Mutating a nanobody against a Gilliamella RHS repeat protein

A threonine sits between a proline and a glycine in a short loop of the target, an RHS repeat protein from Gilliamella. The strands around it mix hydrophobic side chains with lysines. The binder is a nanobody, numbered sequentially along its chain rather than by an antibody scheme. Nothing here comes from experiment: all structures and effects on binding are computed.

Target sequence: MTLKIRYCGATGNRLTFFSDKHFEYDRFGKLIAEKRGKDHRLVTHYQYDCRHRLIKVIKPTGLIITYTYDAFNRRTSKTVDGKTTEFMYSSHP

Starting nanobody: EVQLVESGGGLVQPGGSLRLSCAASGFTIGDYSMSWVRQAPGKGLEWVSYISSGSGGTNYADSVKGRFTISRDNSKNTLYLQMNSLRAEDTASYYCARNETKENREAVWGQGTLVTVSS

A model of the two together, with the target as the first chain:
Amino acid sequence: MTLKIRYCGATGNRLTFFSDKHFEYDRFGKLIAEKRGKDHRLVTHYQYDCRHRLIKVIKPTGLIITYTYDAFNRRTSKTVDGKTTEFMYSSHP
Amino acid sequence: EVQLVESGGGLVQPGGSLRLSCAASGFTIGDYSMSWVRQAPGKGLEWVSYISSGSGGTNYADSVKGRFTISRDNSKNTLYLQMNSLRAEDTASYYCARNETKENREAVWGQGTLVTVSS
């Protein structure tokens, strides 16, 4: 869901402006875009899996950051520029 | 001072070729992933191509794959975009960008170079 904001301030109990940034949300309230800079042309996109967990961030330059999760919704890896950092957990919560 | 300066834009006929250059100063170009991003008149930014730091793995938007080639020359500290088989929809301002890292949390952008594809 993309909110086209002509009215400054929160719409649908979400922050839509902060300094030079504009935020857009889907119909479930999840953040899907951050727009900033001149004419809000610098857009970061956010993508989620079917369990509503953040799995991909696409920066304005095309840089892609991806994440994986375990069965307890703990983040298990982050991949940036082809480099993966793995997160290890000693026990489940 | 960190700077990126694009050059090589101009007017070209459909089917033509053009090579864009992006001269970097204030940092070593091979230490960072770099991108080309374009903005058509009245449109938002569209990512075009990406080259990884170090050994330089590359990737392309579907709209340019097979026609455009990103490369860099570390001895000249310069990024390139070779554009072949140009089409009217390739008309845009082309920006070179240094991608953010953990240590440098902001991307660095050039001022752009205009490419016009028109008969």

The starting design, which the prediction cannot place reliably on the target, is the first running best. Every mutation is in the nanobody, and each mutant is built on the running best and compared with it.

The first mutant, S33→L + S35→G in CDR1, is flagged for a possible loss of predicted affinity. It trades two small hydroxyl side chains for a bulky hydrophobic one and none at all. Neither design docks convincingly, so there are no contacts to explain the loss. The starting design stays.

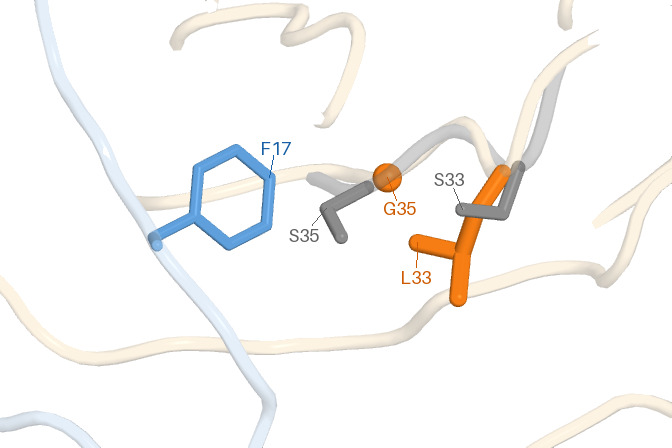
S33→L + S35→G near target F17, with the old binder overlaid on the new pose, old side chains in gray, new ones in orange and target residues in blue. The close-ups each come from a single predicted structure, whose polar contacts are dashed; the discussion ignores those that don't recur across predictions.

With Y50→M + K102→Y + E103→Q, the modelled complex seems more tightly bound. A definite pose now emerges. M50 in CDR2 lies against target G62 and L63, where a flexible, nonpolar chain plausibly fits well. In CDR3, Y102 rests against target K78, while Q103 finds no lasting partner. The three mutations share the credit and become part of the running best.

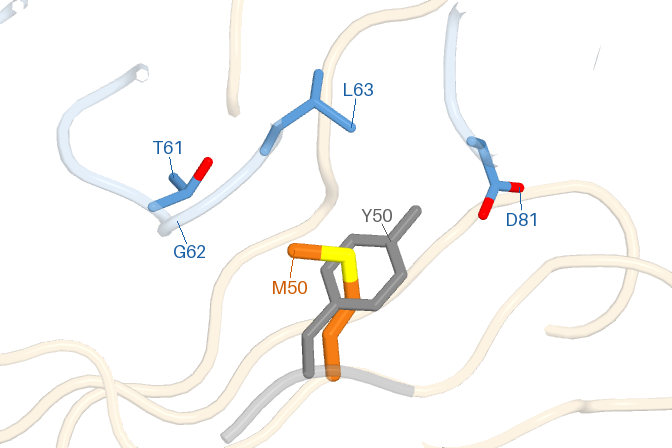
Y50→M beside target T61, G62, L63 and D81.

In the presence of S35→W + M50→F + S52→M, predicted binding appears greatly diminished. In the running best, S35 touches target T61 and hydrogen bonds to its backbone, M50 covers target G62 and L63, and S52 in CDR2 hydrogen bonds to target D81. The mutant has no dependable pose. Added bulk and lost hydroxyls are both likely causes, but no single mutation can be blamed. All are discarded.

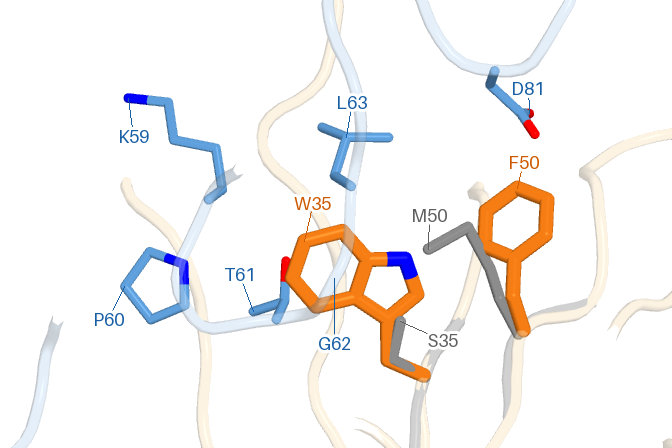
S35→W + M50→F overlaid on the earlier pose, near target T61, G62, L63 and D81.

S33→V + S35→H makes predicted binding much weaker. The contact between S33 and target D81 and the bond from S35 to target T61 disappear along with any clear pose. A histidine ring may be too large for the space beside the threonine loop, though this pair cannot separate its effect from the valine's. The running best is unchanged.

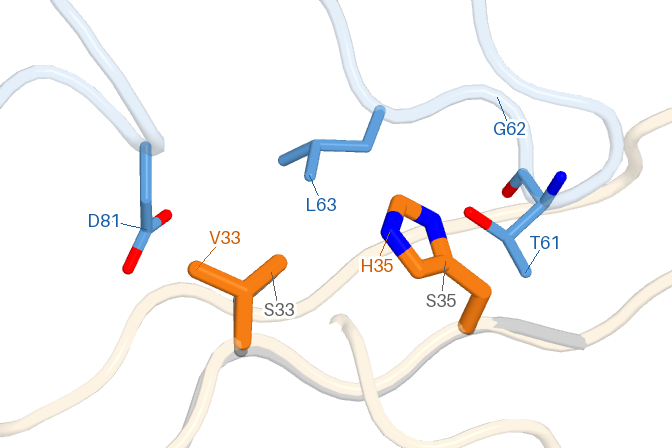
S33→V + S35→H overlaid on the earlier pose, near target T61, G62, L63 and D81.

The Y102→L variant looks like a better binder than the running best in the prediction. Where tyrosine meets only target K78, leucine nestles among target K78, V80, K83 and T85. Lysines have long hydrocarbon stems beneath their charged tips, so together with the valine they can offer a greasy surface that probably suits a branched aliphatic chain. L102 is carried forward.

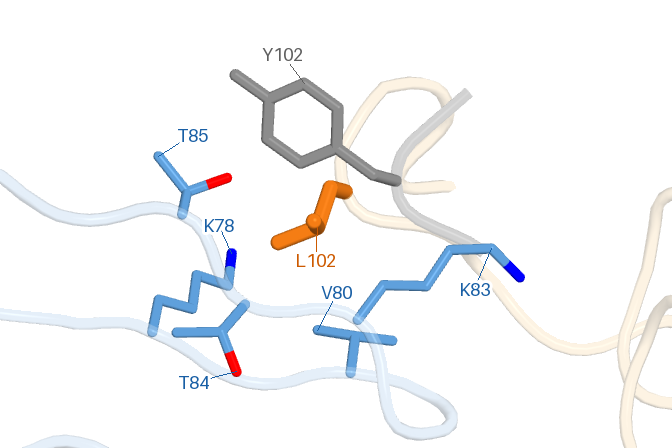
Y102→L among target K78, V80, K83, T84 and T85.

L102→K raises a flag for a possible drop in computed affinity. The lysine keeps none of the leucine's contacts. Elsewhere, the binder's E100 settles closer against target K59 and its R105 moves away from the like charge of target K78, but these changes apparently do not make up for the lost packing. Leucine stays.

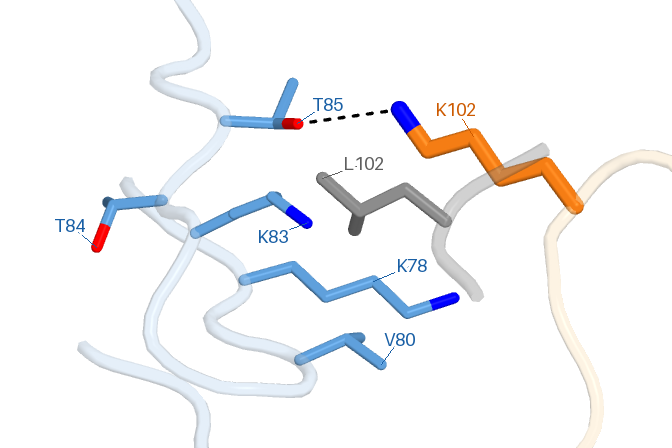
L102→K near target K78, V80, K83, T84 and T85.

With M50→Y + S52→E + E100→D, the modelled complex seems far more loosely bound. Before the change, E100 in CDR3 forms a salt bridge with target K59 and leans on target L63, while M50 and S52 hold the contacts already described. Afterwards the nanobody cannot be placed with confidence. With three contact points altered at once, the cause is ambiguous, and the mutant is dropped.

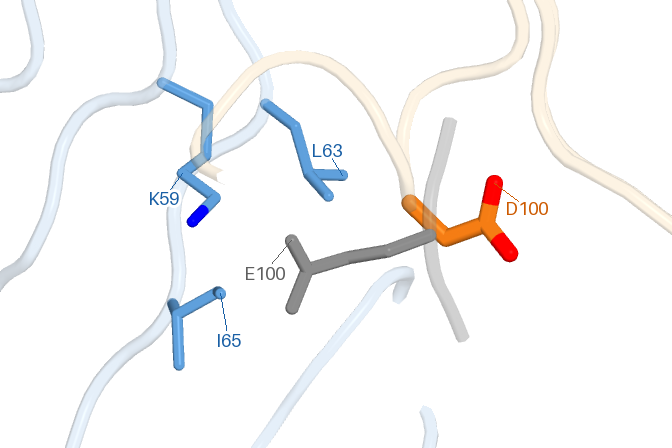
E100→D overlaid on the earlier pose, near target K59, L63 and I65.

In the presence of R105→E, predicted binding appears essentially unaffected. This CDR3 arginine lies close to target K78, so reversing its charge should relieve some repulsion. Yet the glutamate gains no stable partner, and closer packing of the binder's E100 against target K59 brings no clear benefit. The running best keeps R105.

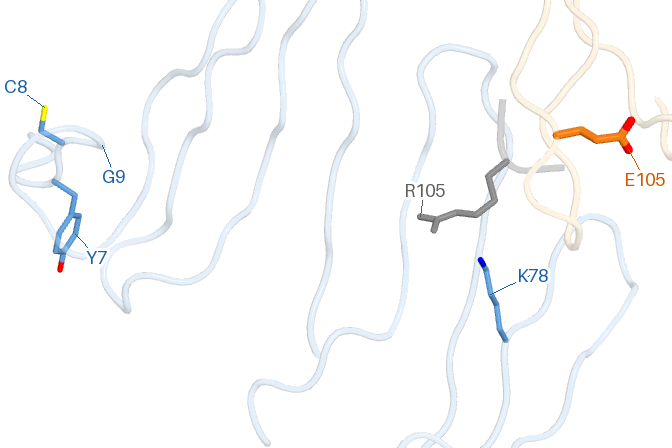
R105→E near target Y7, C8, G9 and K78.

S52→E + E100→D makes computed binding far weaker. M50 is intact this time and the pose still dissolves, taking with it the hydrogen bond to target D81 and the salt bridge to target K59. The tyrosine at position 50 is therefore not needed for such a loss. Neither mutation is kept.

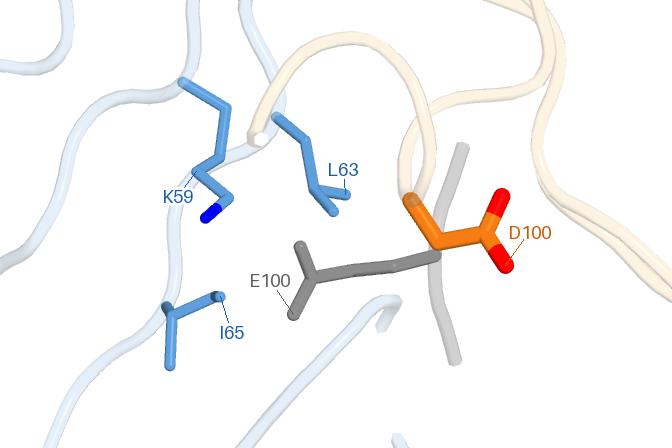
E100→D overlaid on the earlier pose, with target K59, L63 and I65 alongside.

The R105→Y variant is predicted to be neither a better nor a worse binder than the running best. Tyrosine removes the positive charge near target K78 but only grazes that residue. Since arginine, glutamate and tyrosine perform alike, position 105 seems to contribute little in this pose. Arginine remains.

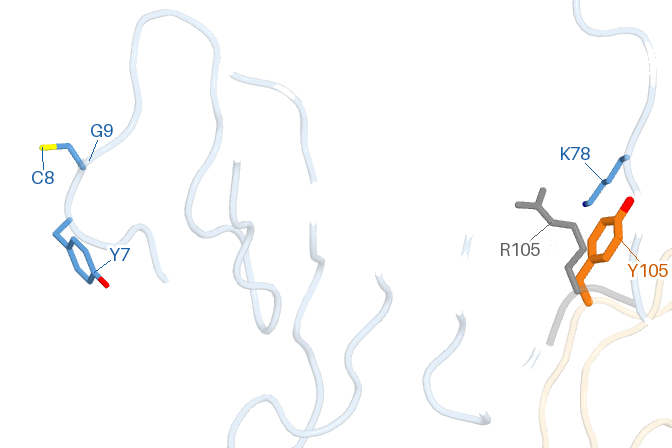
R105→Y near target Y7, C8, G9 and K78.

E100→D alone is flagged for a possible large loss of predicted affinity. No reliable pose survives, even though the charge is the same. Aspartate is one methylene shorter than glutamate, and in this arrangement it may be unable to reach target K59 while also lying against target L63. A substitution that looks conservative can matter greatly when length counts, and E100 is retained.

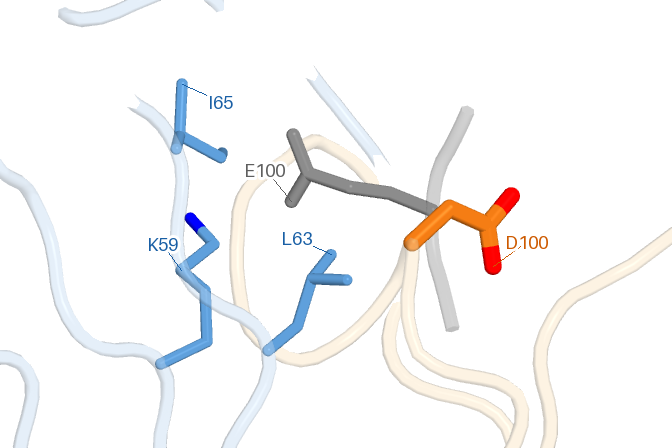
E100→D overlaid on the earlier pose, beside target K59, L63 and I65.

With S52→E alone, the complex seems much more loosely bound in the model. Serine offers a hydrogen bond to target D81, whereas glutamate would bring a longer, negatively charged chain up to that acid. Repulsion and crowding are reasonable explanations for the loss of a defined pose. S52→E and E100→D are thus each damaging on their own, and serine stays.

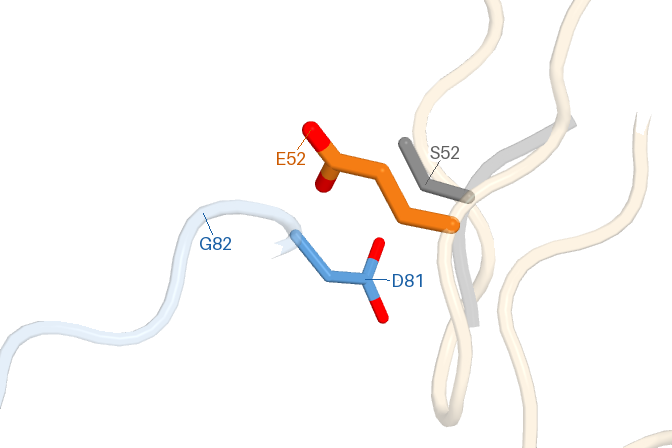
S52→E overlaid on the earlier pose, near target D81 and G82.

In the presence of L102→K + R105→E, predicted binding appears enhanced. The pose shifts. K102 gives up the leucine's packing and only brushes target K59, I65 and K78, while E105, replacing the arginine near target K78, makes a backbone hydrogen bond with target K59. The binder's Q103 also gains a backbone bond to K59 and meets target V57, and its T101 comes to rest on target V80. E100 loses its salt bridge and its contact with target L63.

Separately, one of these mutations is unfavorable and the other neutral, so the gain belongs to the pair, probably through the new seating of CDR3. Lessons drawn from one pose need not hold in another. Both mutations enter the running best.

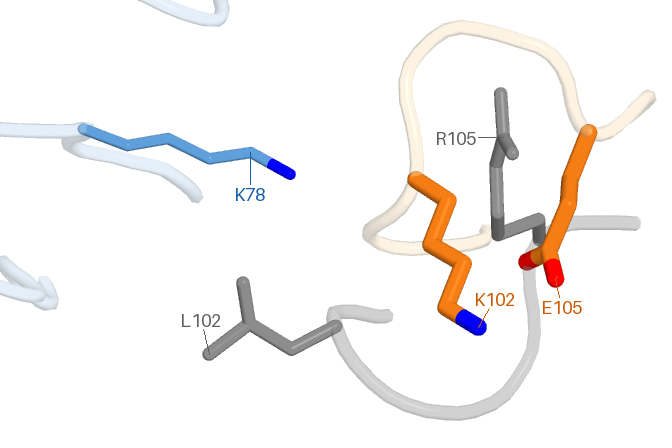
L102→K + R105→E near target K78, with the old binder overlaid on the new pose.

S33→V + T101→I makes predicted binding stronger. V33 keeps the serine's contact with target D81 and adds target L63. I101 keeps the threonine's backbone hydrogen bond to target K78 and its contact with target V80. Both put a more hydrophobic side chain against a hydrophobic neighbor, which may explain the gain, although neither is tested alone. The binder's E100 and K102 also gain backbone bonds to target K59, and its N99 now touches target T61 as its A97 loses that contact.

The pair is carried forward. That valine is accepted here points toward histidine as the trouble in S33→V + S35→H, though the background differs.

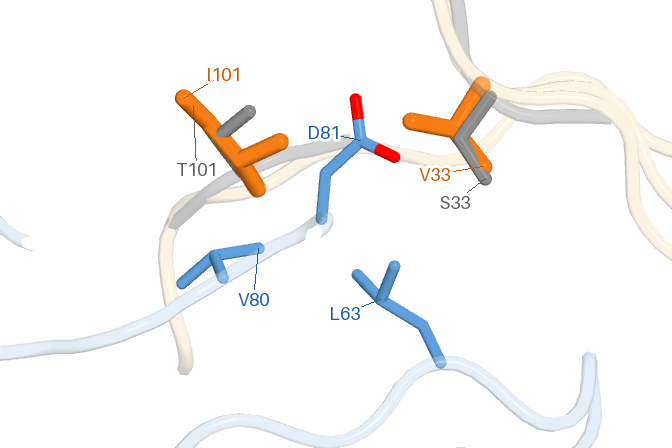
S33→V + T101→I beside target L63, V80 and D81.

The S35→T + E105→H + A107→G variant looks, by computation, like a far worse binder than the running best. With no trustworthy pose, it shows neither the S35 bond to target T61, the E105 backbone bond to target K59, nor the light touch of A107 on T61. Threonine's extra methyl could crowd the target loop, histidine could unsettle CDR3, and glycine could loosen it. The effects cannot be told apart, and all three mutations are rejected.

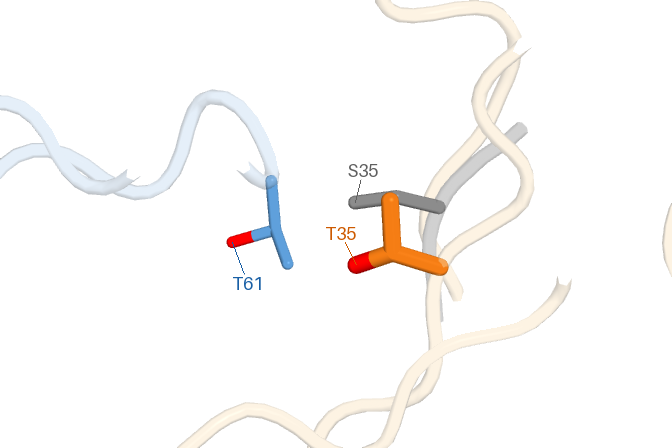
S35→T beside target T61.

Q103→E carries a flag for a possible loss of modelled affinity. In the running best, glutamine lies against target V57 and hydrogen bonds to target Y67. Glutamate preserves the hydrogen bond but loses the valine contact, perhaps because a charged group is harder to bury beside a nonpolar one. Glutamine stays.

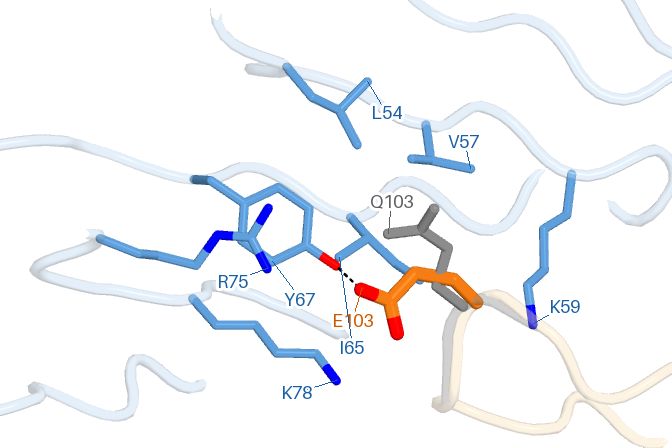
Q103→E among target residues including V57, K59, I65 and Y67.

The best design overall carries S33→V + Y50→M + T101→I + E103→Q + R105→E, with position 102 back at its original lysine. It is predicted to bind far better than the starting nanobody, and its interface is modelled with moderate confidence.

Final nanobody: EVQLVESGGGLVQPGGSLRLSCAASGFTIGDYVMSWVRQAPGKGLEWVSMISSGSGGTNYADSVKGRFTISRDNSKNTLYLQMNSLRAEDTASYYCARNEIKQNEEAVWGQGTLVTVSS

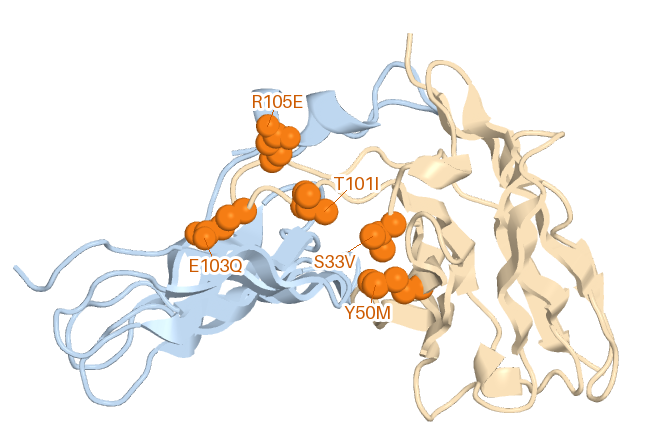
The whole final complex, with the target in pale blue, the binder in pale orange and side chains that differ from the start as orange spheres.

The predictions favor a binder that wraps the target's T61 loop. The binder's S35, W47 and N99 hydrogen bond to that threonine, with V37 and W109 packed around it. Small hydroxyl side chains are favored at binder positions 35 and 52, the latter joining S53 in bonding to target D81. Nonpolar side chains suit positions 33 and 50, against target L63, and position 101, against target V80.

Along CDR3, the favored design makes backbone bonds to target K59 and K78, pairs K102 with E105, and holds a neutral amide at 103 beside target V57 and Y67. The binder's Q39 and Y95 bond to target R41, and its E106 forms a salt bridge with target R36 despite lying near target E34, though no mutant probes these contacts.

The predictions argue against an acid at binder position 52 or 103, and against shortening E100, at least where it bridges to target K59. Every mutant that replaces S35 also fares worse, although always alongside other mutations. Positions 102 and 105 are best judged together, since the side chain favored at one depends on the other.